Our starting design is a nanobody that sets all three CDR loops against a YCII-related domain-containing protein from Micrococcales.

Here is the target: MTTYAVTYVYDARSAERDTHRPAHRGFLAGLYAAGVLLASGPVADGDMQGALLIIEAGSAEKVAAILDTDPFAVNDLVADRAITEWAVVFGPWSS

And here is the nanobody: QLQLVESGGGLVQPGGSLRLSCEASGFSVGYYRTGWYRQAPGKQRELVAYITWKDRTKYADSVKGRFTISRDNAKNTVYLQMNSLRPEDTAIYYCAKSSGLSLSLRFDYWGKGTPVTVSS

Here is the predicted structure of the unmutated complex.
């Protein structure tokens, strides 16, 4: 099992994201309960908005397949995405 | 180690075509925004095109309708098909990869480039 840092980049359609946010949060809650999602939250950098997700999976391909079913992804509300392997040295899930 | 290796550049007549390739190693082109920049002599580097993880594309206005970016994840390669080439397309073309850890996803890694010359 490997830890991945996933960056979501959003565009300006905040109202459309708000419409789908309950389903998105339900999707993430299910992943969290299953031990797949370790952490997530919104991030902002100036006018840019997005999210960081920390995911444990067997491969980056599995991370992509899981997140392709995110209601935000299904509704084209993720303008860009990156999946980066993260070697966790210190943290509550590092052991 | 990360590498981006461009190929397919050369000398071509106006109206001609070239296909550039960018073979990546050390990361998967399917998990990052990747694209092409170019720099003509005496000019600033400019974005030509990029492609996202979900195959959304963006093009500079100067190349729209003439250039097509595409990706082959199995070969870990990004392509730039350049048609109807003009002398002003003469430049060194660089493949680029975005950062995966910032919201800007700014391009922060480049190959060495492949020269393209369009002249009669």
């Amino acid at each position: 099992m490997t830890t991945y840092a996933v960056t979501y980049v959003y565009d300006a359609r905040s109202a459309e994201r708000d419409t789908h946010r309950p389903a998105h949060r339900g999707f993430l809650a299910g992943l969290y309960a299953a031990g797949v999602l370790l952490a997530s939250g919104p991030v902002a950098d100036g006018d840019m908005q997005g999210a960081l997700l920390i995911i444990e999976a067997g491969s980056a391909e599995k991370v992509a397949a899981i997140l392709d079913t995110d209601p935000f992804a299904v509704n084209d509300l993720v303008a860009d995405r990156a999946i980066t392997e993260w070697a966790v040295v210190f943290g509550p899930w590092s052991s | 180690q990360l590498q981006l290796v461009e190929s397919g550049g050369g000398l071509v007549q106006p109206g001609g075509s070239l296909r550039l390739s960018c073979e990546a190693s050390g990361f998967s082109v399917g998990y990052y925004r990747t694209g092409w920049y170019r720099q003509a002599p005496g000019k600033q580097r400019e974005l030509v095109a990029y492609i996202t993880w979900k195959d959304r594309t963006k093009y500079a206005d100067s190349v729209k309708g003439r250039f097509t970016i595409s990706r082959d994840n199995a070969k870990n390669t990004v392509y730039l098909q350049m048609n109807s080439l003009r002398p002003e397309d003469t430049a060194i073309y660089y493949c680029a990869k975005s950062s995966g850890l910032s919201l800007s996803l700014r391009f922060d890694y480049w190959g060495k480039g492949t020269p393209v010359t369009v002249s009669s």

We number residues sequentially along each chain, without an antibody scheme. CDR1 lies against a target helix and the strand carrying Ile83 and Thr84. CDR2 covers the target's stretch from Asp76 to Arg81, and CDR3 reaches across to the strands around Thr7 and Met48. Every structure and outcome you will meet is computed, and none has been checked by experiment. At each step we edit the best design so far, which we call the baseline.

## Step 1: Arg56

We begin in CDR2, with arginine 56 to leucine. The arginine makes a salt bridge and a backbone hydrogen bond to the target's Asp76, but also sits near the positive charge of target Arg13.

The predicted consequence for complex formation is a loss, so we keep arginine. The variant cannot be placed reliably. Probably the attraction to Asp76 outweighs the nearby repulsion.

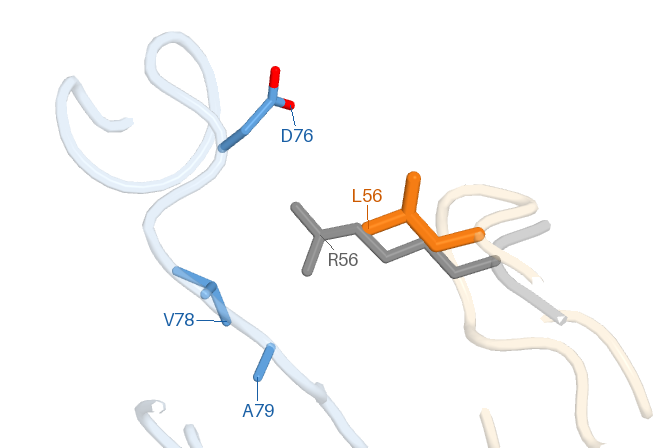
Arginine 56 to leucine beside target Asp76, Val78 and Ala79, with the old side chain gray, the new one orange and target residues blue. Only one of the repeated predictions is pictured each time, with dashes for its possible hydrogen bonds; the text follows the consensus of the predictions, so the two can differ.

## Step 2: Arg33

In CDR1 we try arginine 33 to asparagine. This arginine forms a salt bridge with the target's Asp80.

With this edit, the prediction is that the binder may well bind less avidly, and the baseline stands. We have no trustworthy structure to inspect, but a short, neutral amide seems a poor substitute for a long, charged side chain.

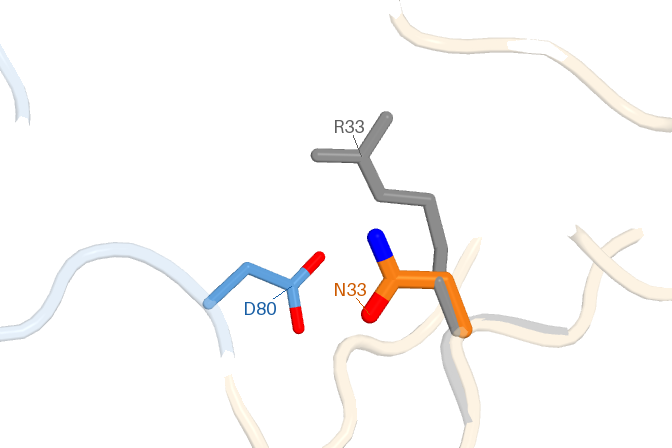
Arginine 33 to asparagine near target Asp80, with the variant overlaid on the baseline's pose.

## Step 3: Leu101

Now to CDR3, and leucine 101 to serine. The leucine rests against the target's Thr84.

Following this edit, we expect the target to be bound worse than by the baseline, so leucine stays. The new arrangement is uncertain. Threonine offers a methyl group for nonpolar contact, and serine is probably too small and polar to use it.

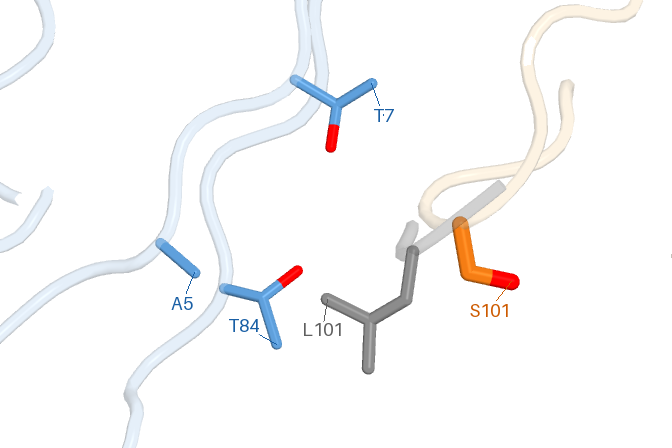
Leucine 101 to serine, with target Ala5, Thr7 and Thr84.

## Step 4: Leu103

Two residues along, we change leucine 103 to tyrosine. The leucine nestles among the target's Val43, Ala44, Asp45, Met48, Gln49 and Gly50.

The prediction classes this mutant as affinity-reducing, and we set it aside. No dependable binding geometry emerges. A plausible reading is that this patch fits the shape of leucine and has trouble accommodating a long, rigid ring.

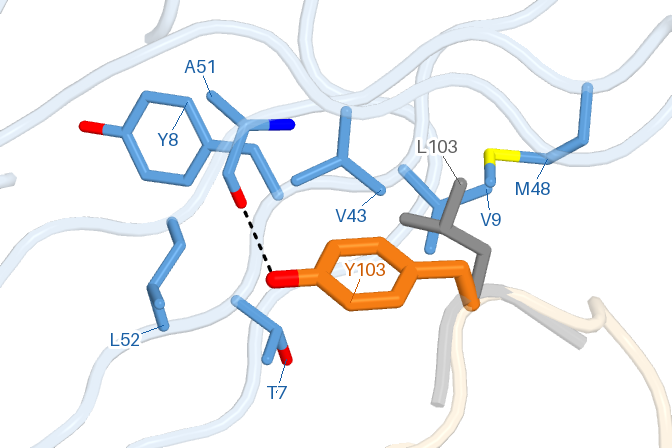
Leucine 103 to tyrosine among target residues including Thr7, Val9, Val43 and Met48.

## Step 5: Arg33

Back in CDR1, the edit is arginine 33 to tyrosine, replacing the salt-bridge partner of target Asp80 with a large aromatic residue.

As a variant of the baseline, this is predicted to be a far weaker binder, so arginine remains. Its contacts are unresolved. Tyrosine has bulk and can donate a hydrogen bond, which suggests that neither makes up for the positive charge.

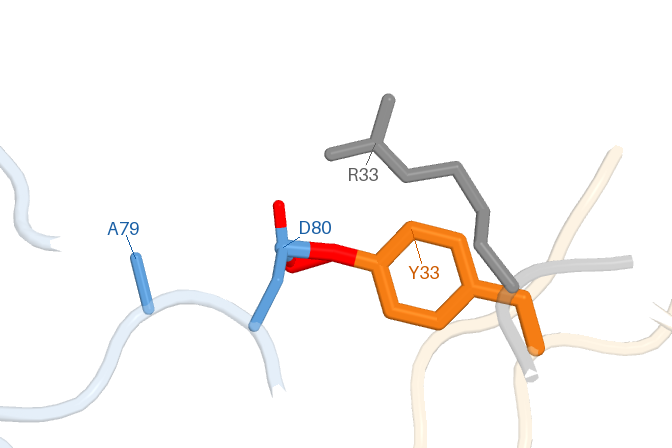
Arginine 33 to tyrosine, next to target Ala79 and Asp80.

## Step 6: Arg33

At the same position, arginine 33 to aspartate reverses the charge that faces the target's Asp80.

For complex formation, the computed result is a large loss, and the baseline is unchanged. We cannot say where this variant sits, but the original arrangement would probably bring two repelling carboxylates together in place of a salt bridge.

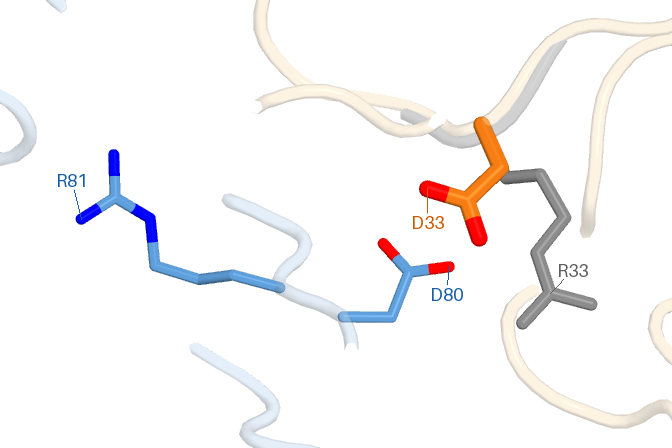
Arginine 33 to aspartate, superimposed on the baseline's pose, with target Asp80 and Arg81.

## Step 7: Trp53

Next comes tryptophan 53 to glutamine, in CDR2. The tryptophan lies against the target's Val78, Asp80 and Arg81.

With glutamine here, the modelled binder may well hold the target less tightly, so we retain tryptophan. Although the new contacts are uncertain, a slim polar chain is unlikely to cover this surface as the broad indole ring does.

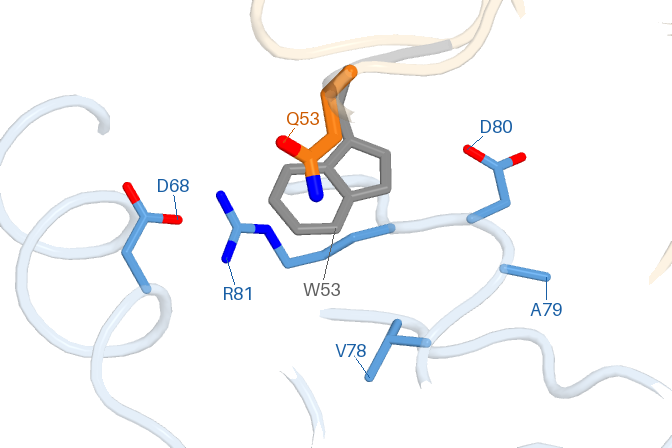
Tryptophan 53 to glutamine, with target Asp68 and the stretch from Val78 to Arg81.

## Step 8: Gly100

Consider glycine 100 to asparagine, in CDR3. The glycine's backbone forms a hydrogen bond with the target's Thr7.

After this edit, the target is predicted to be bound less well, and glycine stays. There is no reliable structure to tell us why. An added side chain may crowd the interface, or the loop may need a backbone conformation that comes easily to glycine.

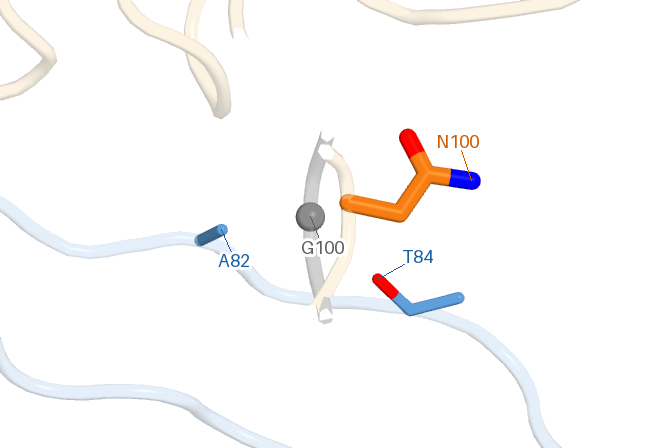
Glycine 100 to asparagine, near target Ala82 and Thr84.

## Step 9: Thr52

In CDR2 we change threonine 52 to aspartate. The threonine touches the target's Asp80.

This mutant falls in the class predicted to reduce affinity, so we leave it behind. Its placement is unclear, but a likely cost is the negative charge introduced right beside the target's own carboxylate.

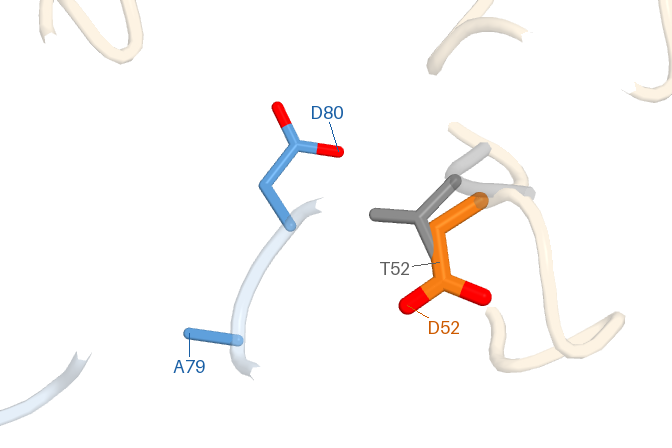
Threonine 52 to aspartate, beside target Ala79 and Asp80.

## Step 10: Ser104

Over in CDR3, we try serine 104 to arginine. The serine leans on the target's Met48.

This variant is predicted to be a stronger binder than the baseline, and it takes over that role. Arg104 keeps the Met48 contact, lies along target Asp45, hydrogen-bonds to its backbone, and forms salt bridges with both Asp45 and Asp47. Elsewhere, the binder's Tyr31 trades a hydrogen bond to target Glu61 for packing, while its Tyr32 and Leu103 lose touch with target Ala82 and Gly50, respectively. The likely advantage is a long, positive side chain reaching an acidic patch that serine leaves unused.

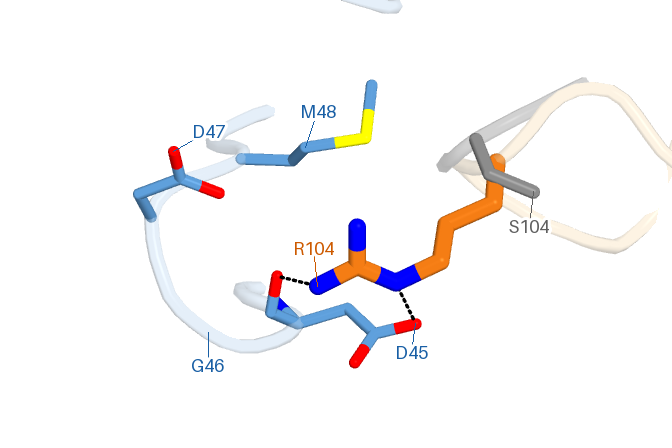
Serine 104 to arginine, with target Asp45, Gly46, Asp47 and Met48.

## Step 11: Leu103

With Arg104 in place, we edit its neighbor, leucine 103 to threonine. The leucine still contacts the target's Val43, Ala44, Asp45, Met48 and Gln49.

The predicted effect on complex formation is a large loss, so leucine remains. No convincing pose is available. Since both the smaller threonine and the larger tyrosine fare worse, this site appears to prefer a medium-sized hydrophobic side chain.

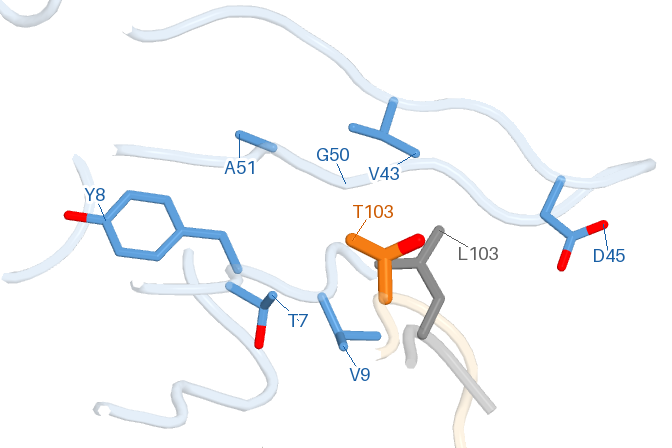
Leucine 103 to threonine among target residues including Val9, Val43, Asp45 and Gly50.

## Step 12: Thr52

We return to the threonine that touches the target's Asp80, this time with threonine 52 to isoleucine.

With this edit, the binder may well bind more avidly, according to the prediction, and Ile52 joins the baseline. It rests on Asp80 just as threonine does, so the contacts alone do not explain the gain. Perhaps isoleucine, similarly branched but larger, fills the space better without bringing aspartate's negative charge.

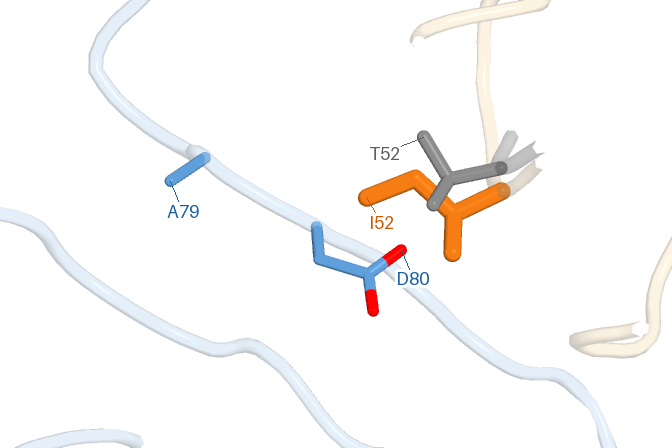
Threonine 52 to isoleucine, beside target Ala79 and Asp80.

## Step 13: Tyr31

Now take tyrosine 31 to valine, in CDR1. The tyrosine lies on Ala60, Glu61 and Ala64 of the target helix and on target Ile83, with which it also shares a backbone-to-backbone hydrogen bond.

Following the edit, the target is expected to be bound worse than by the baseline, so tyrosine stays. Valine reaches only Ala60 and Ile83, and the backbone bond is gone. The binder's Ser28 gains a hydrogen bond to target Glu61, and its Trp53 and Leu103 pick up target Ala73 and Val9, respectively. Apparently these do not compensate for a ring spanning helix and strand.

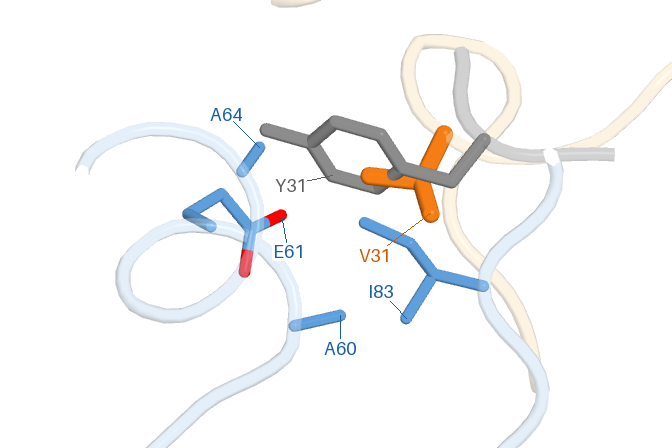
Tyrosine 31 to valine, with target Ala60, Glu61, Ala64 and Ile83.

## Step 14: Arg33

Here we try arginine 33 to leucine, putting a hydrophobic residue where arginine pairs with the target's Asp80.

The computed classification is strongly affinity-reducing, and we keep arginine. The variant has no well-defined placement. Amide, aromatic, acidic and aliphatic replacements all fall short, which points to the salt bridge as the feature that matters.

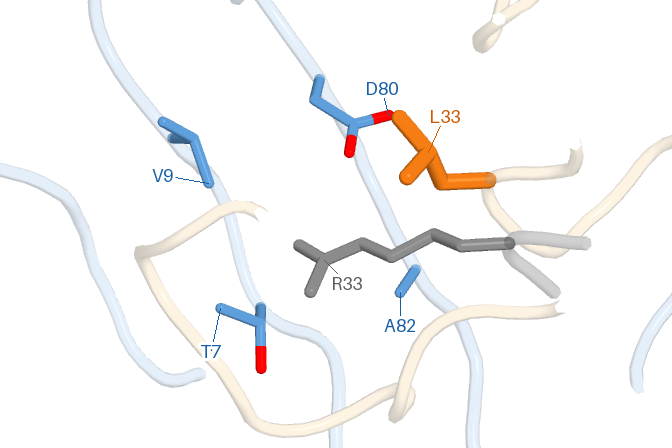
Arginine 33 to leucine, with target Thr7, Val9, Asp80 and Ala82.

## Step 15: Arg104

We make the same exchange in CDR3, arginine 104 to leucine. In the current baseline, this arginine lies against target Asp45 and Met48, holding Asp45 through a salt bridge and a hydrogen bond to its backbone.

Compared with the baseline, this is a far weaker predicted binder, so Arg104 stays. Leucine only grazes Asp45 and Met48, and both polar links disappear. Despite the methionine, this patch seems to reward charge and reach more than hydrophobicity.

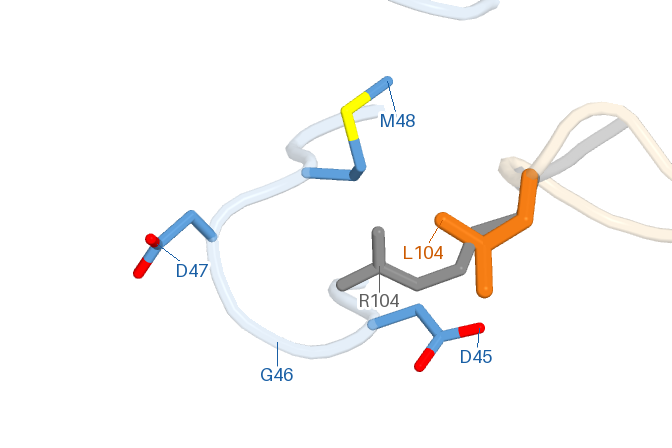
Arginine 104 to leucine, alongside the target's stretch from Asp45 to Met48.

## Step 16: Tyr32

In CDR1, we change tyrosine 32 to histidine. In the baseline, the tyrosine sits against the target's Thr84.

The modelled consequence for complex formation is a gain, and we carry His32 forward. Histidine keeps the Thr84 contact and adds a hydrogen bond to the backbone of target Ile83. Its smaller ring probably places a nitrogen within reach of that strand while preserving the packing.

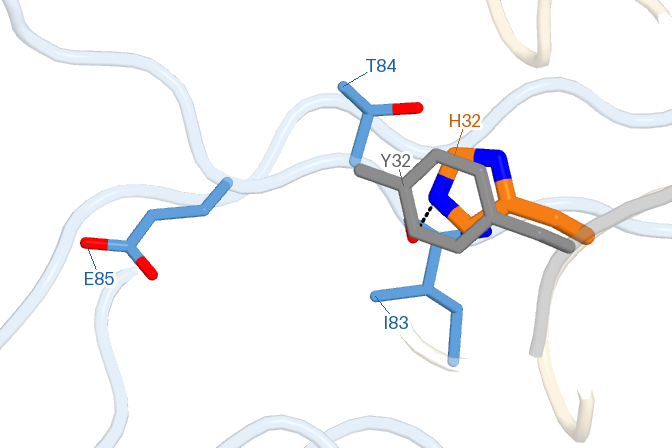
Tyrosine 32 to histidine, with target Ile83, Thr84 and Glu85.

## Step 17: Leu101

We turn to leucine 101 to valine, shortening the CDR3 side chain that rests on the target's Thr84.

With valine, the prediction is that the binder may well bind less avidly, so the baseline holds. Val101 makes a backbone hydrogen bond to target Thr7 but loses Thr84. The binder's Leu103 also regains target Gly50, and its Arg104 bridges to target Asp47. Taken with serine at this position, the result suggests that leucine's reach to Thr84 is worth more than those additions.

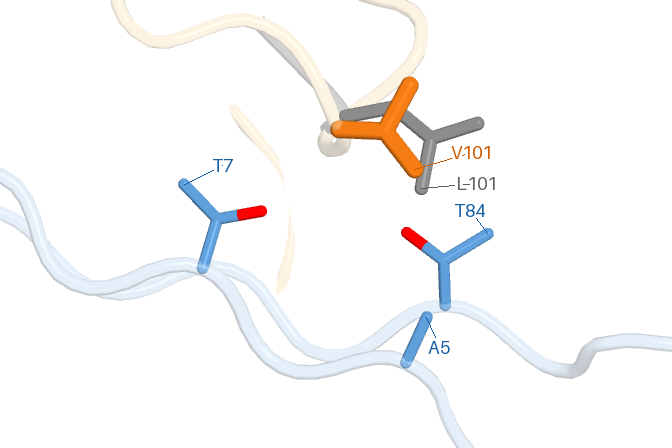
Leucine 101 to valine, with target Ala5, Thr7 and Thr84.

## What this target wants

The best design overall combines serine 104 to arginine, threonine 52 to isoleucine and tyrosine 32 to histidine. It is predicted to bind far better than the start, although confidence in its modelled interface is only moderate.

Here is its sequence: QLQLVESGGGLVQPGGSLRLSCEASGFSVGYHRTGWYRQAPGKQRELVAYIIWKDRTKYADSVKGRFTISRDNAKNTVYLQMNSLRPEDTAIYYCAKSSGLSLRLRFDYWGKGTPVTVSS

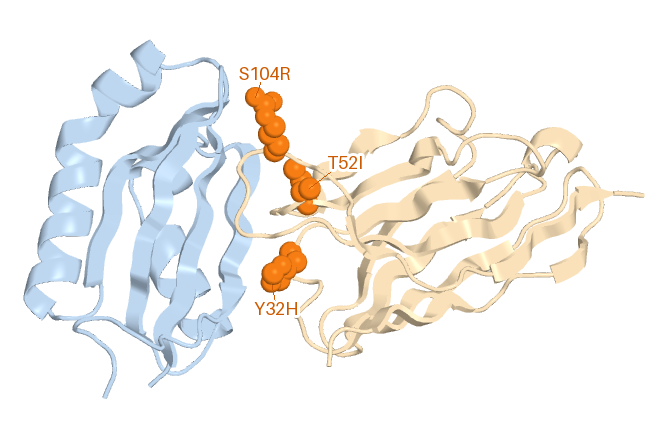
The whole final complex, with the target pale blue, the binder pale orange and the changed side chains, His32, Ile52 and Arg104, as orange spheres.

The predictions favor a binder that meets the target's aspartates with long, positive side chains: Arg33 for Asp80, Arg56 for Asp76, and Arg104 for Asp45.

Around those pairs, they favor closely matched shapes. The binder's Tyr31 and Trp53 supply broad aromatic surfaces, and its His32 offers a compact ring that can hydrogen-bond to the target backbone. Position 52 does best with the branched, nonpolar isoleucine. In CDR3, the preference is for glycine at 100 and leucine at both 101 and 103.

On the binder, the predictions argue against giving up any of those arginines, placing an acid opposite the target's Asp80, trimming the side chains at 31, 53 or 101, or putting either a bulky ring or a small polar residue at 103.